# Antibody recognition of a strand and loop on a lipocalin-like protein

A protein surface that mixes charged, polar and nonpolar groups poses a problem of compensation: any polar atom that a binder strips of water needs a new partner. The site on this lipocalin-like domain-containing protein, from the Chryseobacterium group, was such a surface, formed mainly by strands and loops. The binder was an antibody Fv, numbered here sequentially along each chain.

Target: MKTITNSLIAGLFLSSLFCFSQETTNPLANTQWKGVASIPTPAEVIFRFNTDDLDLLYQGNVIEKMKYSFTDQGTLKLVKIEGNSPCDSKDEGLYKYQIANDTLTFIIMNDNCGERQAAFDGNGYKKVVAGMAE

Starting antibody: VH: EVQLVESGGGLMRPGGSLKLSCAASGFTFSDYKMSWVRQTPEKRLEWVAYISDDGNIIYYADTEKGRFTISRDNAKNTLYLQLSSLKIEDTAMYYCVRVSNDKYYTYYWGQGTSVTVSS VL: DIKMTQSPSSMYASLGERVTFTCKASQDVIYGLSWFQQRPGKSPKTLIYRISNLDDGVPSRFSGSGSGQDYSLTISSLEYEDMGVYFCLQSLVKPSTFGGGTKLELK

The predicted pose of the binder on its target:
């Protein structure tokens, strides 16, 4: 009686642990980056990375929301969720990114949406620290 | 043929409740964002609520804060608007609006359902 | 909220005239500007999306232009079927907001 019960509980507990999705390293999660982007004319924006989506802010308002994830090679993948840009929600954008000295820079790999490419092709974006930024 | 058919409007007293429905056909409902827009007796157009294609992103106009609830049932191809605590100012024609979220970002309007709030 | 201002609230024009409607936004709406026509007794119909793109089935006598805070809709040669009310809409920022409309009446 006891032996069967203990084996079933241990087996179920181990199986539940393995059902969790793997945690990927996400250095962008819950960060904000301020700088000038072409939308389509140069304007100050904030890229706000939430846990699994990204907001583009202009004058304090979200003007585009995107899903972001990482390829197996660590390349940033972007897909439009909502917004009034001409990007198609089926188009995937692929960008390398670099963080150095609290500056985020993107490097286009492949994206069929020219408007998204222009917005991400800035001269670097400075990290905004919560509680120290306005 | 794309069709949006609203229903559930009527005459109500202040403080009452109504649930509006919009039956969609002729397109893949779950691929589209949806909105409710109303037109007042003065003919002003007012955006009331917005819901994303999967239902996870919702916006309301400030004047509707806390009184209205937008929802959708993608299995039934139906959009809803629950109106609660109705005011005389909520008197309007209520339109179901399909919002394309692709490179065109255009709008398709239903025929509307009338809501009248009077004492 | 972004305020959209249309003036005048009504105008009169003759068949064949060039008619221009204006819409002013309280801030830059980038490419999030649309125009709608509402004929008497009908629901609104989309004419223009993203400032200047004609929606499907819209006659080529309609055109849209503008940037920043100032936008225009033009009918190059007015036809009888063009009578109605014209609305602009910003959709850059939620909630989307409409202008007050301009009614076009035949002289």
């Amino acid at each position: 009686m006891k032996t069967i019960t203990n084996s079933l509980i241990a087996g179920l507990f181990l199986s539940s642990l393995f059902c969790f999705s793997q945690e990927t390293t996400n250095p962008l999660a819950n960060t904000q980056w301020k700088g000038v982007a072409s939308i389509p004319t140069p304007a100050e924006v904030i890229f706000r990375f939430n846990t699994d989506d990204l907001d583009l802010l202009y004058q304090g308002n979200v003007i585009e929301k995107m899903k972001y994830s990482f390829t197996d090679q660590g390349t940033l993948k972007l897909v439009k969720i909502e917004g009034n840009s001409p990007c198609d929600s089926k188009d995937e954008g692929l960008y390398k990114y670099q963080i150095a000295n609290d500056t985020l820079t993107f490097i286009i790999m492949n994206d069929n949406c020219g408007e998204r490419q222009a917005a991400f092709d800035g001269n670097g974006y400075k990290k905004v620290v919560a509680g120290m930024a306005e | 043929e794309v069709q949006l058919v609203e229903s559930g409007g009527g005459l109500m007293r202040p403080g009452g409740s109504l649930k509006l429905s919009c039956a969609a056909s002729g397109f893949t409902f779950s691929d589209y964002k949806m909105s409710w827009v109303r037109q007042t007796p003065e003919k002003r157009l007012e955006w009331v609520a917005y819901i994303s294609d999967d239902g996870n992103i919702i916006y309301y106009a400030d004047t509707e804060k806390g009184r209205f609830t937008i929802s959708r049932d993608n299995a039934k191809n139906t959009l809803y608007l629950q109106l609660s605590s109705l005011k005389i100012e909520d008197t309007a024609m209520y339109y179901c609006v399909r919002v394309s979220n692709d490179k065109y970002y255009t709008y398709y309007w239903g025929q509307g359902t009338s809501v009248t709030v009077s004492s | 909220d972004i305020k959209m201002t249309q003036s005048p609230s009504s105008m009169y024009a003759s068949l064949g005239e060039r008619v221009t409607f204006t819409c002013k936004a309280s801030q830059d709406v980038i490419y999030g500007l649309s125009w709608f026509q509402q004929r008497p007794g009908k629901s609104p119909k989309t004419l223009i999306y993203r400032i200047s793109n004609l929606d499907d089935g819209v006659p080529s006598r309609f055109s849209g232009s503008g940037s920043g805070q100032d936008y225009s809709l033009t009918i190059s040669s007015l036809e009888y079927e063009d009578m109605g009310v014209y609305f602009c809409l910003q959709s850059l920022v939620k909630p989307s907001t409409f202008g007050g409309g301009t009614k076009l009446e035949l002289k």

All structures and changes in binding came from computation, and none was measured at the bench. Each step mutated the template, meaning the best design up to that point.

## The loop from N84 to D88

The first step, light S91F in CDR-L3, made binding far less likely, by the model. The serine had donated or accepted a hydrogen bond at target N84, whereas the phenylalanine variant could not be placed reliably on the target. A bulky ring with no hydroxyl probably fitted poorly beside that amide.

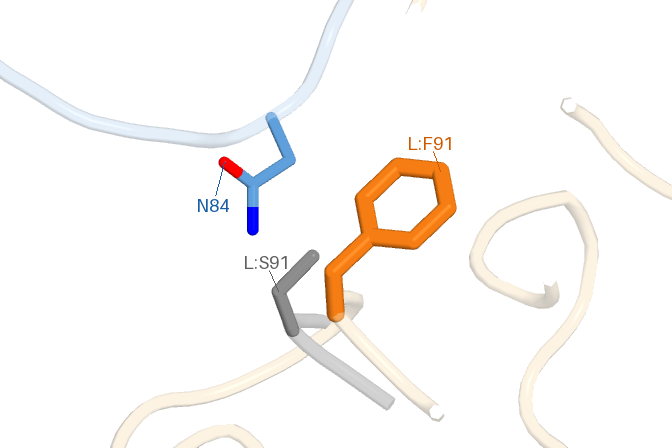
Light S91F is shown beside target N84, with the old side chain gray, the new one orange and the target blue. Each close-up shows one of several predicted models, with close polar atoms joined by dashes; the text counts only contacts that most of the models share.

Heavy D102S, in CDR-H3, was computed to be highly unfavorable. The aspartate had only grazed target K80, S85, C87 and D88, and the mutant gave no dependable complex. Such light contacts did not explain so large a loss.

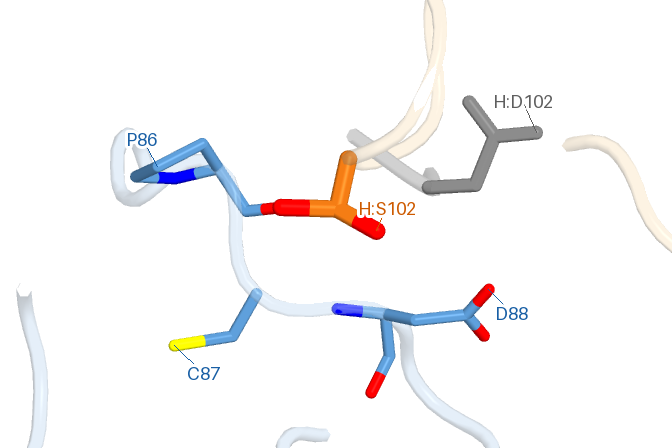
Heavy D102S is shown with target P86, C87 and D88.

With light L33Q, in CDR-L1, predicted affinity was lower. The leucine had brushed target N84, but glutamine kept no lasting contact. The hydrogen bond from heavy Y50 to target E82 disappeared, as did the contact of light Y31 with target P86. The leucine may have supported the binding loops from beneath.

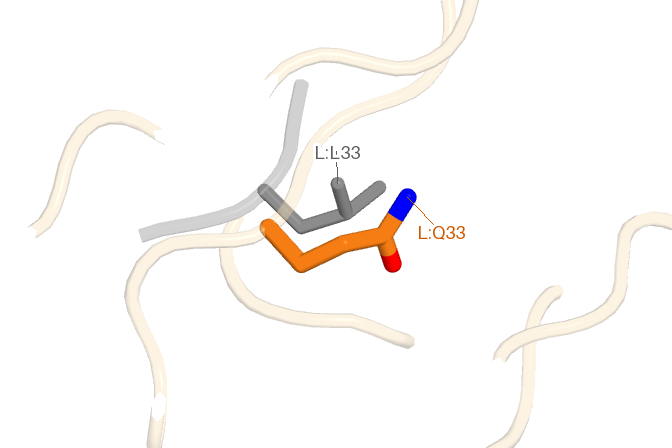
Light L33Q is shown, with no target residue near enough to draw.

Light R50Q, in CDR-L2, was predicted to be severely damaging. Arginine had rested against target P86, and with glutamine the binding geometry became uncertain. Glutamine probably lacked the reach and flat guanidinium group that suited this loop.

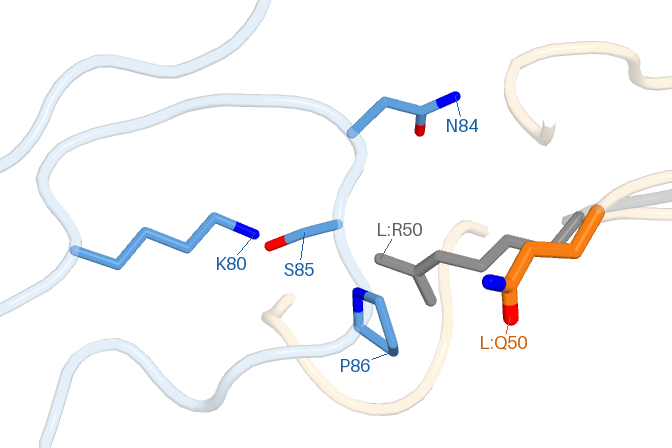
Light R50Q is shown with target K80, N84, S85 and P86.

## The nonpolar patch and neighboring P86

Light L92F, in CDR-L3, left the antibody much less likely to bind in the model. Leucine had lain against target I63, while phenylalanine yielded no trustworthy arrangement. Both are hydrophobic, which suggested a problem of size or shape.

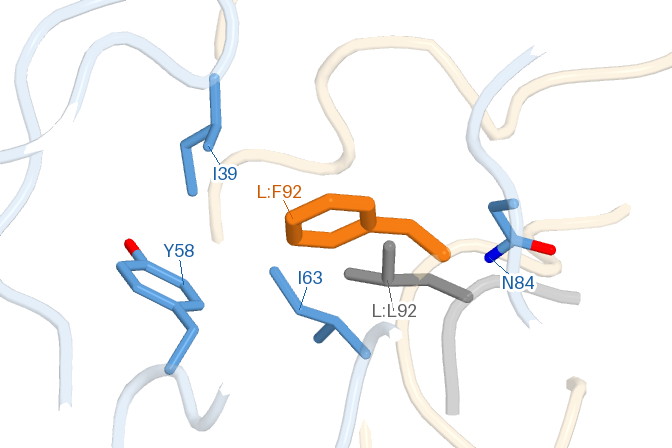
Light L92F is shown with target I39, Y58, I63 and N84.

Heavy K103R, in CDR-H3, raised predicted affinity and became part of the template. Arginine touched target P86 more lightly than lysine had, and the hydrogen bond between light Q27 and target Q59 was lost, so the immediate contacts did not account for the gain. The mutation kept the positive charge while offering more hydrogen-bond donors.

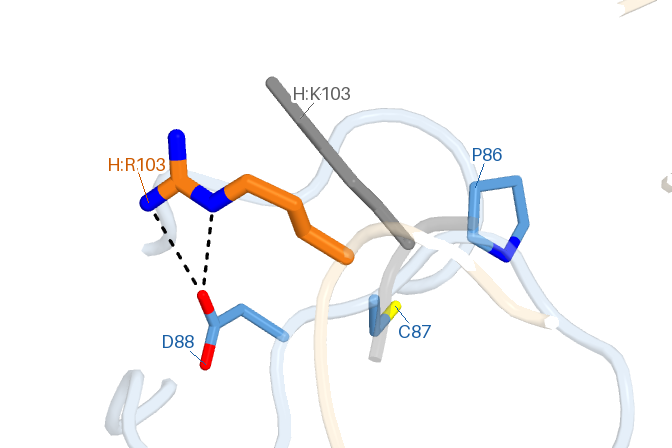
Heavy K103R is shown with target P86, C87 and D88.

Light I30L, in CDR-L1, was computed to be unfavorable. Both isomers covered target I39 and Y58. Light Q27 regained its bond to target Q59 and light L92 reached target Y58, but light Y31 came away from target P86. Moving the side-chain branch may have shifted the neighboring tyrosine.

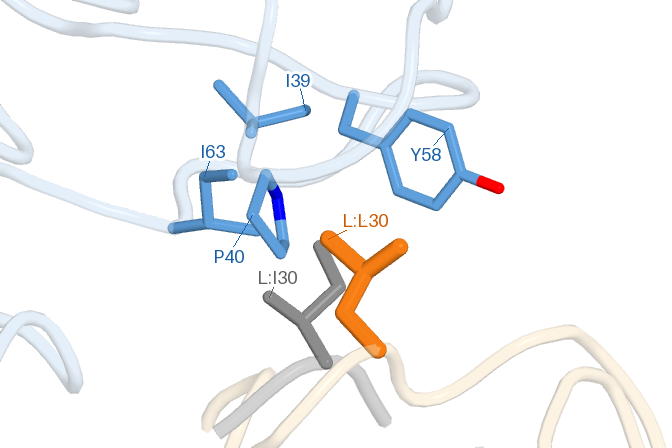
Light I30L is shown with target I39, P40, Y58 and I63.

## Around K80 and E82

Heavy I57L, in CDR-H2, was predicted to be advantageous and joined heavy K103R in the template. Isoleucine had leaned on target K65, whereas leucine settled against target E82. Both charged residues have aliphatic stems, and leucine's shape perhaps fitted among them more comfortably.

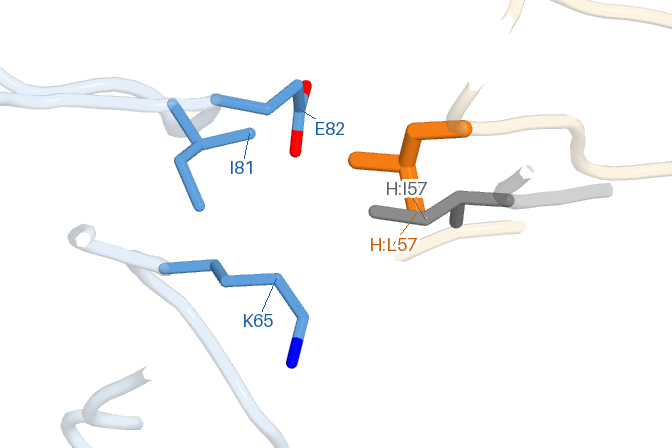
Heavy I57L is shown with target K65, I81 and E82.

Predicted affinity fell sharply with light R50L. In this template the arginine, although near the positive charge of target K80, had hydrogen-bonded to the backbone of target N84 and S85 and lain against P86. Leucine merely skimmed N84. Heavy Y105 gained a hydrogen bond to target E82, but heavy N101 lost its bonds to target K80, and heavy R103 its backbone bond to P86. Together with the glutamine result, this implied a need for both length and hydrogen-bond donors.

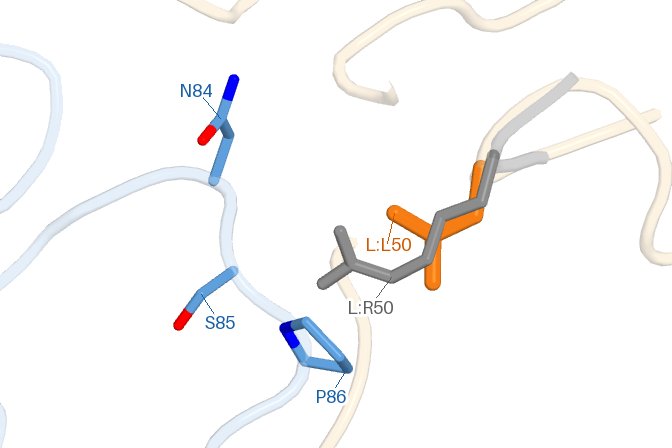
Light R50L is shown with target N84, S85 and P86.

Heavy Y59E, in CDR-H2, was computed to be strongly unfavorable. Tyrosine had made only glancing contact with target E82, and glutamate made no persistent contact. Backbone hydrogen bonds from heavy R103 to target P86 and from light G32 to target N84 also vanished. Repulsion from E82 may have displaced the antibody, though losing the ring could also have mattered.

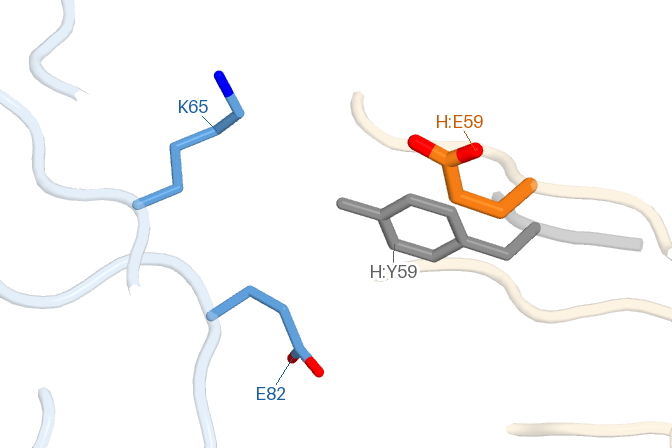
Heavy Y59E is shown with target K65 and E82.

## The rim at K90

Heavy D31Y, in CDR-H1, made the antibody less likely to bind, by the model. Aspartate had formed a salt bridge with target K90, and tyrosine found no stable partner. The lost charge pair was the simplest explanation.

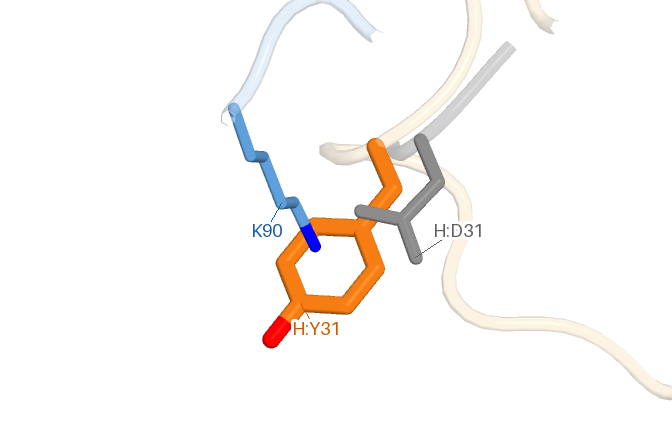
Heavy D31Y is shown with target K90.

## In and behind CDR-L3

Light L92F, tried on the updated template, again gave much lower predicted affinity. Leucine had contacted target I63, and the ring now spanned both I63 and Y58, but light G32 lost its backbone hydrogen bond to target N84. The extra nonpolar contact seemed to come at the expense of a close fit to the loop.

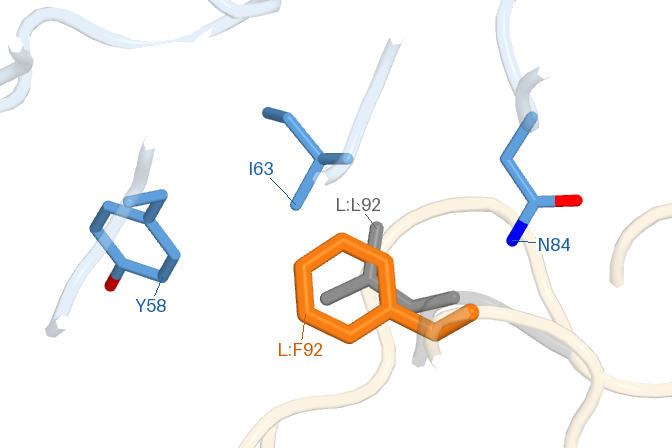
Light L92F is shown with target Y58, I63 and N84.

Light S96Y was predicted to be advantageous and was carried forward. Neither side chain held a contact with the target. Elsewhere, heavy N101 and D102 gained hydrogen bonds to target S89. Heavy Y50 left target E82, heavy N101 gave up a side-chain bond to target K80, and light R50 was no longer close to that lysine's like charge. The tyrosine probably acted indirectly, perhaps by repositioning CDR-H3.

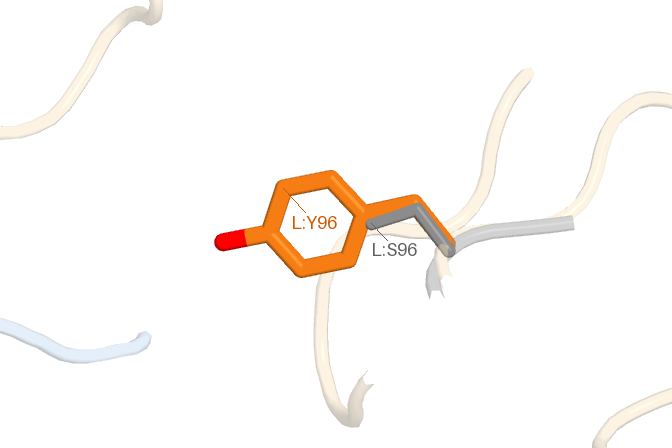
Light S96Y is shown, with no target residue near enough to draw.

Light S91D lowered predicted affinity. Serine by now only brushed target N84, while aspartate hydrogen-bonded to it through both backbone and side chain. Heavy Y50 returned to target E82, heavy D102 paired with target K90, and heavy Y104 met target P86. However, heavy N101 lost its hydrogen bonds to target K80, G83 and S89. That loss, or the cost of desolvating a carboxylate, may have outweighed the gains.

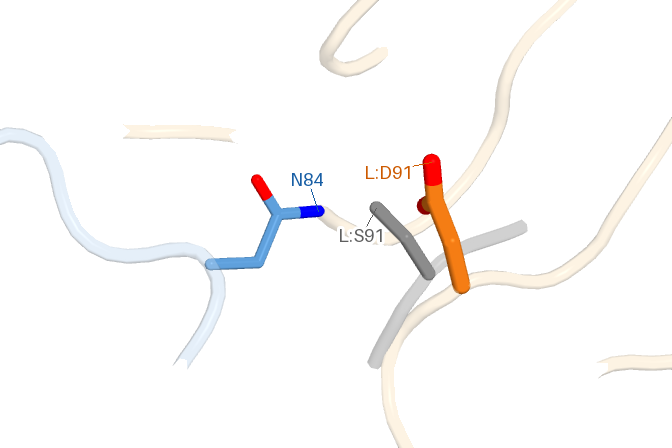
Light S91D is shown beside target N84.

## The assembled interface

The best design combined heavy I57L/K103R with light S96Y. Its interface was modelled with confidence, and its predicted affinity was far higher than that of the starting antibody.

Final antibody: VH: EVQLVESGGGLMRPGGSLKLSCAASGFTFSDYKMSWVRQTPEKRLEWVAYISDDGNLIYYADTEKGRFTISRDNAKNTLYLQLSSLKIEDTAMYYCVRVSNDRYYTYYWGQGTSVTVSS VL: DIKMTQSPSSMYASLGERVTFTCKASQDVIYGLSWFQQRPGKSPKTLIYRISNLDDGVPSRFSGSGSGQDYSLTISSLEYEDMGVYFCLQSLVKPYTFGGGTKLELK

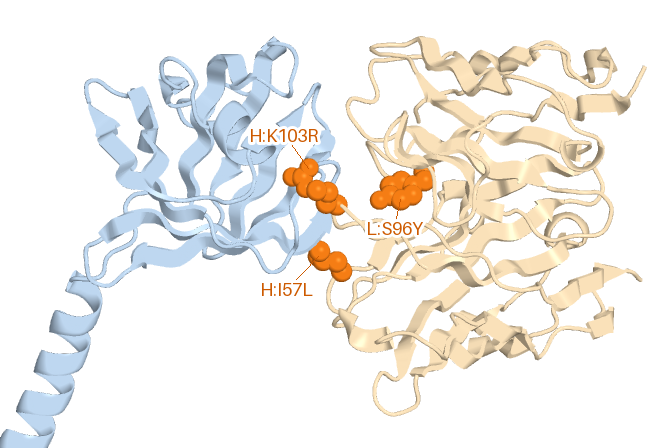
The whole final complex is shown with the target pale blue, the antibody pale orange and the side chains that differ from the start as orange spheres.

The predictions favored a binder that gripped target K80 to S89 with hydrogen bonds, many of them to backbone. Heavy K33, N101 and D102 and light G32 supplied such bonds, while light Y31 and R50 lay against target P86. Arginine was preferred at light 50 and at heavy 103, which in the final model formed a salt bridge with target E115. Aspartate was preferred at heavy 31 and 102, and light K94 complemented target E82.

Nonpolar contacts called for particular aliphatic shapes: isoleucine at light 30 over target I39 and Y58, leucine at light 92 against target I63, and leucine at heavy 57, which finally rested on target K65. Behind the contact surface, the model favored leucine at light 33 and tyrosine at light 96. It disfavored phenylalanine at light 91 or 92, glutamate at heavy 59 near target E82, and aspartate in place of the small, neutral serine at light 91, even when a mutation added contacts of its own.